# Side-chain replacements in a nanobody designed against a DUF2867 protein

The target was a DUF2867 domain-containing protein from a Bacillota bacterium, possibly a single domain of it.

Target sequence: MPKCEMWKEFIIDAERAWLRVFDSGKRSPFLSPDGAPLLRLPMRWQRRRCIYNYFRRWWGPTLAGNMLRNLPIFDRGGCLYVAAYDVPPISLNVSQVTLLEDNNERILLRAVLTGGYDEPLVINYVVKKHPLTKHYMIVARSDYEDFRYHGKRIEE

Starting nanobody sequence: QVQLQESGGGLVQAGGSLRLSCAASGGTRSIRVMAWFRQAPGKAREFAAGINLRSGSTDYEDSVKGRFTISRDNAKNTMYLQMNSLKPEDTAVYYCAARYFSFKHTLSYERGYNYWGKGTQVTVSS

Predicted starting complex, target first:
Amino acid sequence: MPKCEMWKEFIIDAERAWLRVFDSGKRSPFLSPDGAPLLRLPMRWQRRRCIYNYFRRWWGPTLAGNMLRNLPIFDRGGCLYVAAYDVPPISLNVSQVTLLEDNNERILLRAVLTGGYDEPLVINYVVKKHPLTKHYMIVARSDYEDFRYHGKRIEE
Amino acid sequence: QVQLQESGGGLVQAGGSLRLSCAASGGTRSIRVMAWFRQAPGKAREFAAGINLRSGSTDYEDSVKGRFTISRDNAKNTMYLQMNSLKPEDTAVYYCAARYFSFKHTLSYERGYNYWGKGTQVTVSS
């Protein structure tokens, strides 16, 4: 596979990971405190650690942690559910990926994402190779407006 | 990160009016709902008014209906609370809040809000 096509497929999968978990739930009789249907997460994601590990296939520890915290997950009766909220628009169509830098310290990618908003989004990614497992992980993403990746919020 | 800045609080006599503002910055594209909560001395924080930024739908706590009006200026990413016919029991710290998830018109669920301002004091003297 050409190197640019490999990076395009990597970014596509990374950008879809959050929504794959959010959309995976199945009907239940339960409601969130604000009345939204709770959808039972599949067995593979019945532990927060398993969801985190799924995100870690593409994302570094900080961003994967943020993604987990930003899922509307509710614990009920020892099972995990996701609330069927309306979410903000998400640009998931990756039209092009450019390799800007590839050296021993980092890989820098630029992608054009569309589908969530009228205007294309130009996103820069910093990718590093994990020192032990040798897998690639996104450690920085330039679009700070995307709710999926926001850092931890202090409630009240 | 989203930041919320309240302004417009102060001291006012009963029967008077104030207009609170909440300016949102830093990642506001994802915000779906904004609201005002208030906390009177010695009491739990309570919902006052909310607005769905996409639909324009509003909701109000019964004790403020007809006296308070929530509105927005999407171009400035600013929400307003016009407070008329103020009463001493309206004395509280008023907090601006925002959330990026929504469901129908359920605006009063405090724990659903992702971002909070520091609050602005409103004091209504008798």

The site consisted mainly of target loops, around P33–P37, Y85–P88 and D143–H150, which the nanobody approached with CDR1 and CDR3. Residues are numbered sequentially along each chain, not by an antibody scheme. All structures and outcomes were computed, with each sequence change judged from a predicted complex and never measured. Every mutant was made from, and compared with, the incumbent, the best design so far.

## R32P

R32P, in CDR1, made the modelled interface deteriorate. Arginine had packed against target P88, whereas proline made no steady contact. Nearby, binder R29 gained a salt bridge to target E145 but lost its backbone hydrogen bond there, and binder S30 left target F147. Proline may have distorted the loop.

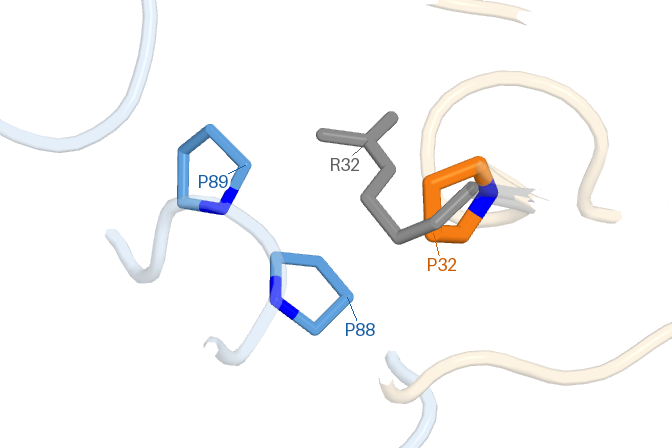
R32P near target P88 and P89, with the old side chain gray, the new one orange and target residues blue. Each close-up shows one of several predicted models, with close polar atoms joined by dashes; the description keeps to bonds found in a majority of the models.

## S102Y

S102Y, in CDR3, left the modelled interface essentially unchanged. Both residues formed a backbone-to-backbone hydrogen bond with target D86, and tyrosine's added packing on D86 brought no evident benefit. Serine was retained.

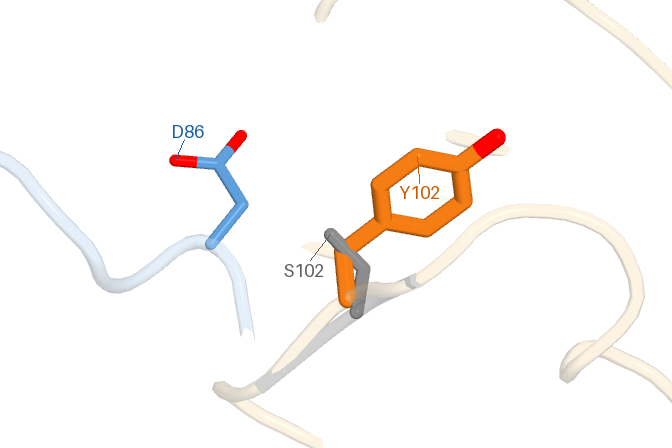
S102Y beside target D86.

## F101L

F101L, in CDR3, was predicted to boost binding and became the incumbent. Leucine kept phenylalanine's contacts with target P72, Y85, V87 and F147 but no longer reached W18, while binder Y115 gained packing on target H150. Leucine suited this hydrophobic patch, although the contacts did not explain its advantage.

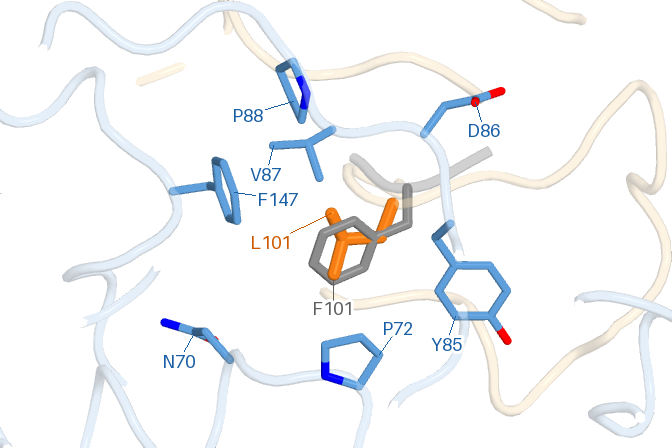
F101L among target P72, Y85, V87 and F147.

## R32M + F103Y

With R32M + F103Y the modelled interface improved, and both replacements were carried forward. Methionine gave up arginine's hydrogen bond to the backbone of target V87 but packed along D86, V87 and P88, a stretch plausibly suited to a flexible nonpolar chain. In CDR3, tyrosine preserved phenylalanine's packing on target G35, A36, P37 and Y85. Neither replacement was tested alone.

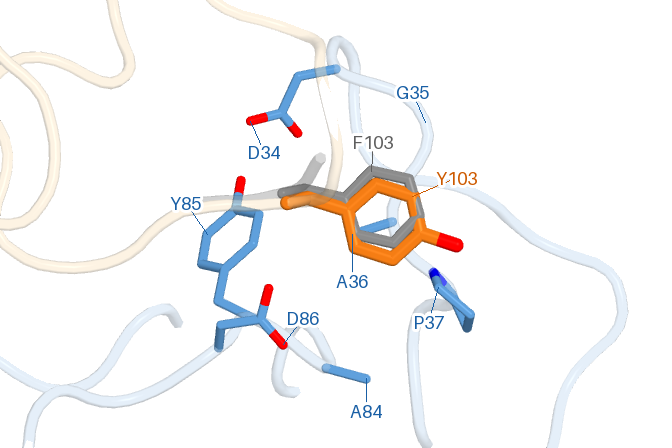
F103Y beside target G35, A36, P37 and Y85.

## G27Y

G27Y, in CDR1, was predicted to diminish binding. Glycine had only grazed target Y144, E145 and H150, and tyrosine packed on E145. The added contact did not help, perhaps because the loop needed glycine's small size or backbone freedom.

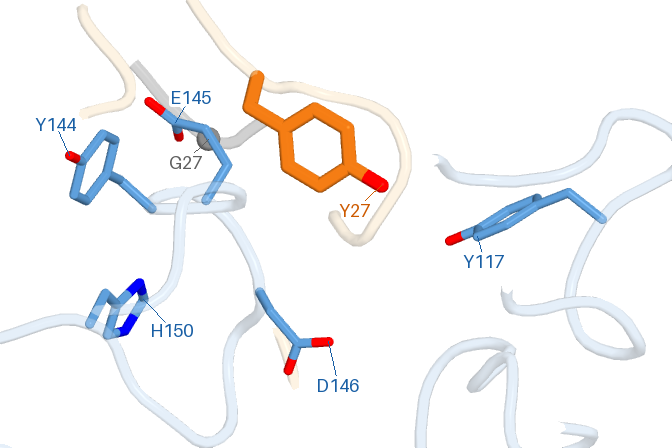
G27Y near target Y144, E145 and H150.

## G27V + Y115T

The modelled interface deteriorated with G27V + Y115T. Valine packed on target E145, but binder T28 and R29 lost their backbone hydrogen bonds to it, and R29 also lost its packing there. In CDR3, threonine lacked tyrosine's hydrogen bond to target H150. Either replacement could have been responsible.

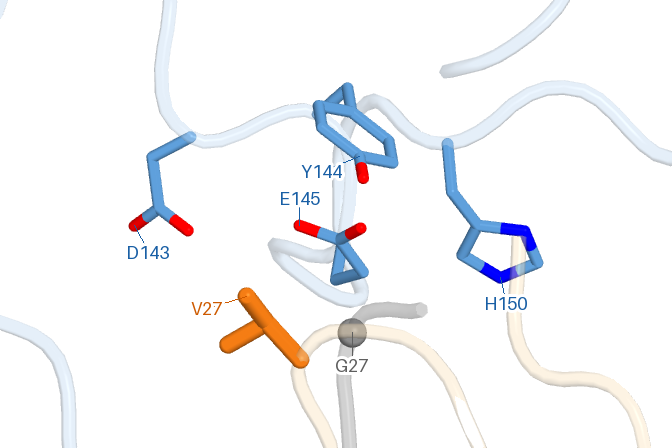
G27V near target Y144, E145 and H150.

## S30R

S30R, in CDR1, was predicted to diminish binding sharply. Serine had packed on target P88 and F147 and hydrogen-bonded to the backbones of E145 and F147. The mutant could not be placed reliably, so its contacts were unknown; arginine was probably too large for this niche.

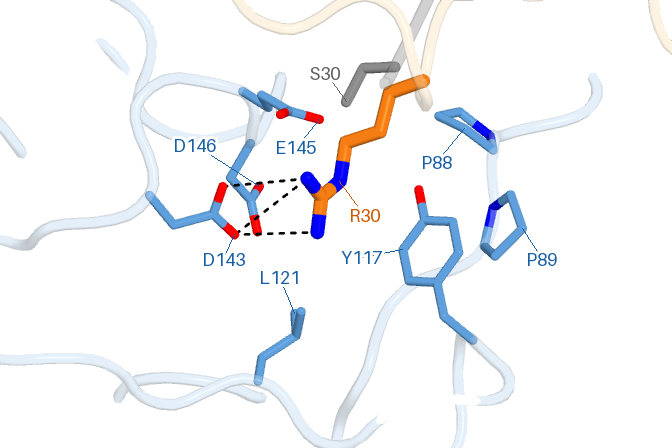
S30R near target P88, Y117 and E145.

## Y100R

Y100R, in CDR3, caused a large deterioration in the modelled interface. Arginine kept tyrosine's hydrogen bond to target N70 and packing on F147, but no longer packed on N70. Binder T28, R29 and S30 lost hydrogen bonds to target E145, although R29 gained salt bridges to D143 and E145. The aromatic ring may have helped seat both loops.

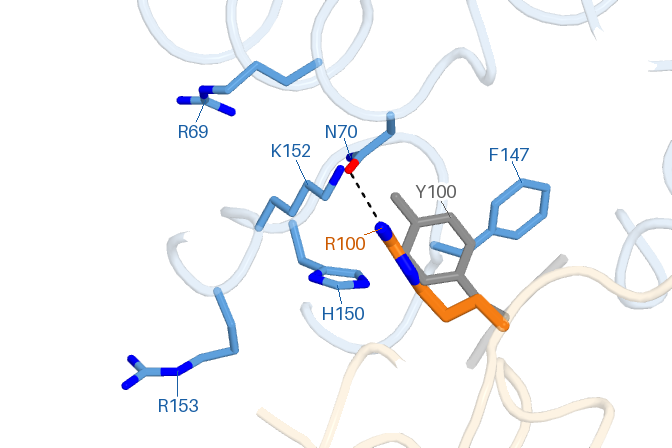
Y100R near target N70, F147 and H150.

## S30G + Y103L

Predicted binding diminished greatly with S30G + Y103L. Glycine lost serine's hydrogen bonds and only brushed target P88. Leucine still met target G35, A36 and Y85 but missed P37, whose ring can stack against aromatic side chains. New packing of binder Y100 on target H150 did not compensate.

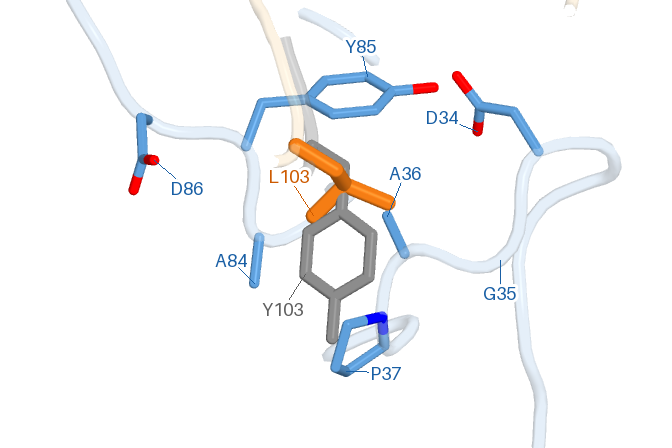
Y103L beside target G35, A36, P37 and Y85.

## L107F

L107F, in CDR3, improved the modelled interface and joined the incumbent. Neither leucine nor phenylalanine touched the target steadily, so the contacts offered no explanation. An indirect effect on loop shape was possible.

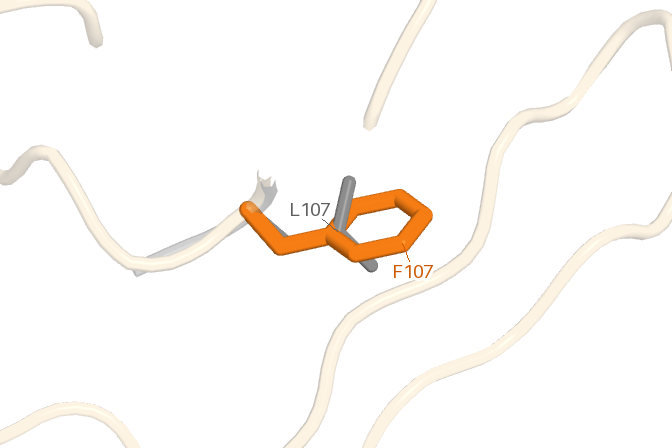
L107F, with no target residue close enough to be drawn.

## S30G + Y109K

The modelled interface deteriorated severely with S30G + Y109K. Glycine again lost serine's packing and its hydrogen bond to the backbone of target E145. In CDR3, tyrosine had covered target P33 and D34, whereas lysine packed only on D34 and formed no salt bridge. Both S30G mutants fared poorly, which implicated that replacement without isolating it.

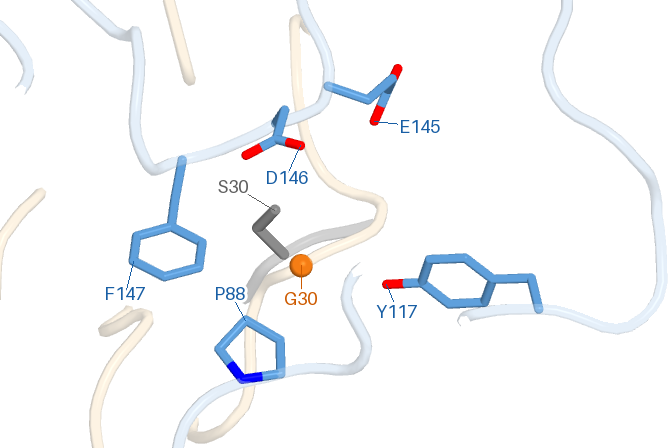
S30G near target P88, E145 and F147.

## R29S + Y109N

R29S + Y109N was predicted to diminish binding. In CDR1, serine made additional hydrogen bonds to target Y117 and E145 but lost arginine's packing on Y117. Asparagine hydrogen-bonded to target D34 but left P33. The new polar contacts apparently did not repay the loss of larger side chains.

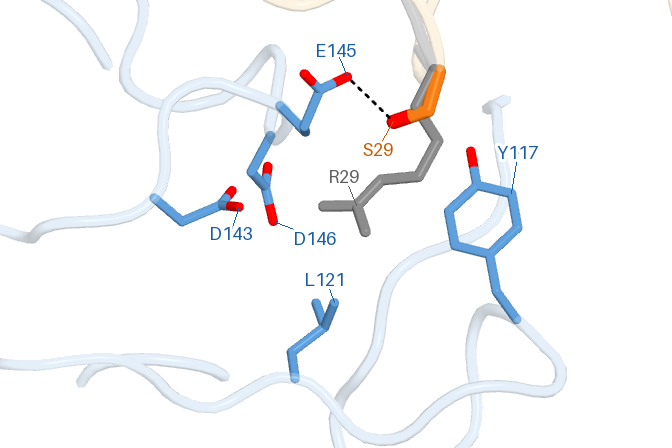
R29S near target Y117, D143 and E145.

## L101F + T106N

L101F + T106N improved the modelled interface, and the pair was adopted. The restored phenylalanine added target W18 and P88 to leucine's contacts. In CDR3, asparagine exchanged threonine's packing on target D34 for a hydrogen bond to its backbone. Binder R29 gained a salt bridge to target E145, while binder T28 and Y115 lost hydrogen bonds. Since leucine had earlier outperformed phenylalanine, the gain may have come from N106 or the changed background.

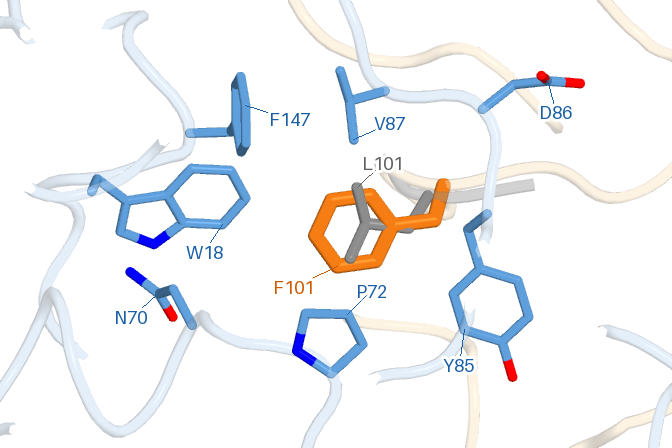
L101F among target W18, P72, Y85, V87 and F147.

## G27M + F101V

G27M + F101V was predicted to diminish binding substantially. Methionine packed on target Y144, E145 and H150, where glycine had scarcely made contact. Valine kept only target Y85 from phenylalanine's hydrophobic patch and was probably too short to fill it, although G27M may have contributed.

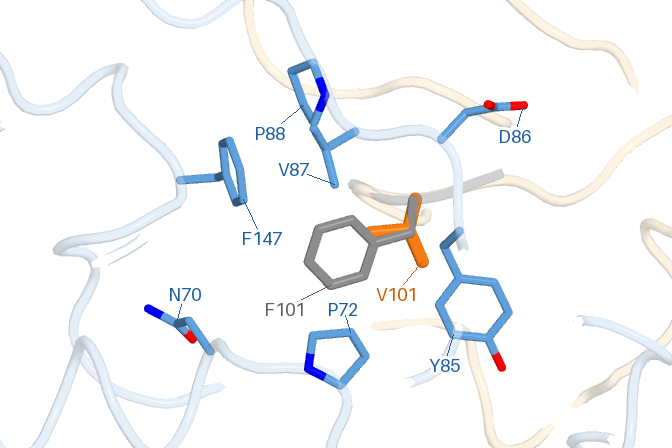
F101V among target P72, Y85, V87, P88 and F147.

## S30N + S102T

The modelled interface deteriorated under S30N + S102T. Asparagine kept serine's packing on target P88 and F147, but hydrogen-bonded to Y117 and the F147 backbone instead of the E145 backbone. Threonine preserved the backbone bond to target D86. The altered CDR1 bonding was a plausible but unproven cause.

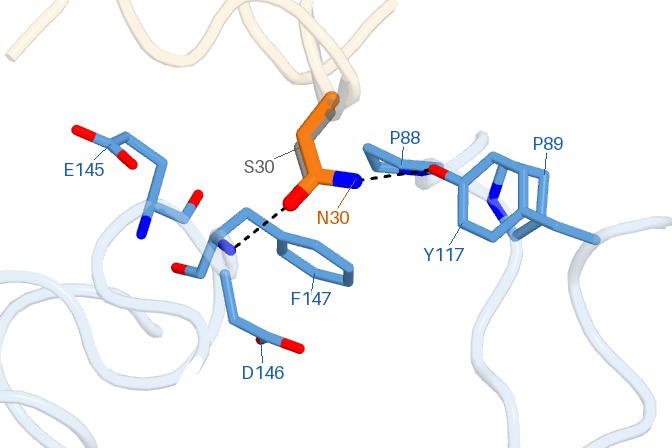
S30N near target P88, Y117, E145 and F147.

## S102H

S102H greatly diminished predicted binding, even though the backbone hydrogen bond to target D86 persisted. The contacts did not account for this, and size alone seemed insufficient, since tyrosine had been tolerated in an earlier background.

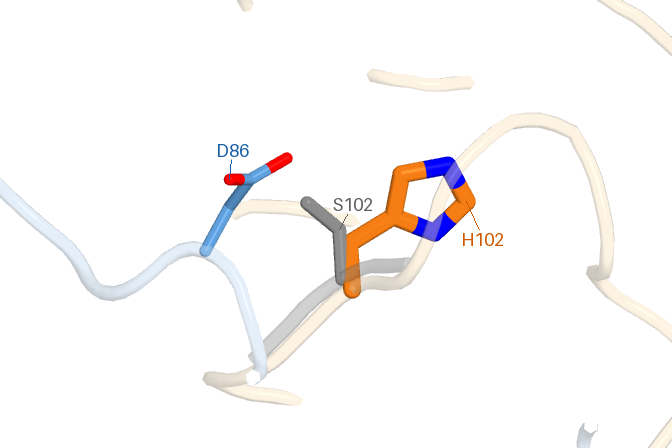
S102H beside target D86.

## T28Y + F101K

With T28Y + F101K the modelled interface deteriorated drastically, and no dependable binding mode emerged. In CDR1, threonine had only skimmed target E145, whereas phenylalanine had filled the hydrophobic patch. Placing a charged lysine there was probably costly, though T28Y could not be excluded.

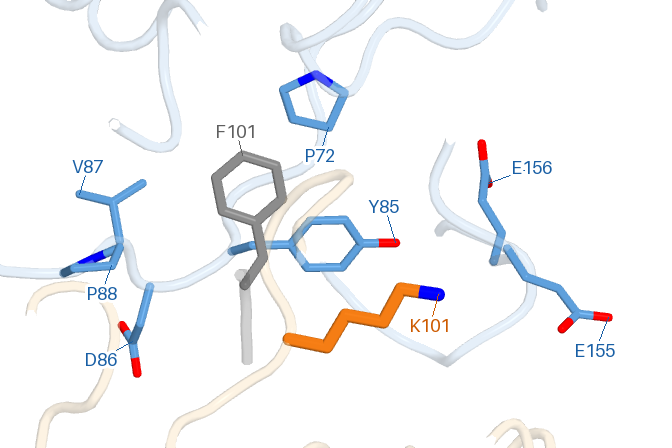
F101K near target P72, Y85, V87 and P88.

## The final design and the target's preferences

The best design overall differed from the start by R32M + F103Y + T106N + L107F, with position 101 back at phenylalanine. Its modelled interface was greatly improved and confidently predicted.

Final nanobody sequence: QVQLQESGGGLVQAGGSLRLSCAASGGTRSIMVMAWFRQAPGKAREFAAGINLRSGSTDYEDSVKGRFTISRDNAKNTMYLQMNSLKPEDTAVYYCAARYFSYKHNFSYERGYNYWGKGTQVTVSS

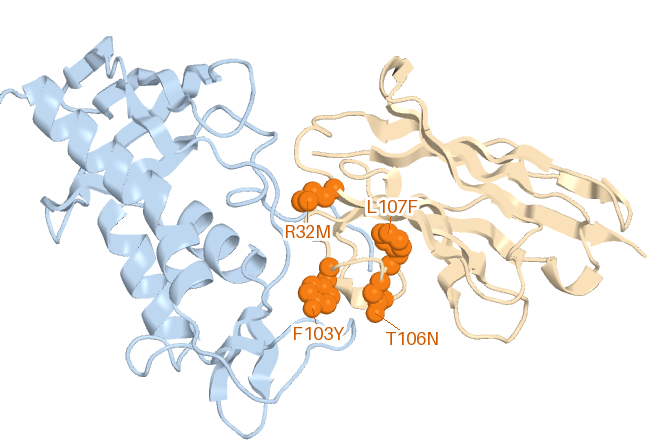
The final complex, with the target pale blue, the binder pale orange and side chains that differ from the start as orange spheres.

In CDR3, the predictions favored phenylalanine or leucine at binder position 101, against the target's hydrophobic patch around P72, Y85, V87 and F147. Aromatic residues were preferred at binder 100, 103 and 109, against target F147, G35–P37 and P33–D34 respectively, though the evidence for the last two came from paired replacements. Serine sufficed at binder 102 for the backbone bond to target D86, while binder R99 and N106 supplied a salt bridge and a hydrogen bond to target D34. Phenylalanine was favored at binder 107 without direct contact.

In CDR1, the predictions favored glycine at 27, arginine at 29 beside target Y117, D143 and E145, and a small hydrogen-bonding serine at 30. Methionine at 32 lay well along target D86–P88.

The predictions argued against tyrosine at binder 27, arginine at 30 or 100, proline at 32 and histidine at 102. Paired replacements also cautioned against glycine or asparagine at 30 and short or charged side chains at 101. Added contacts alone were a poor guide to predicted binding.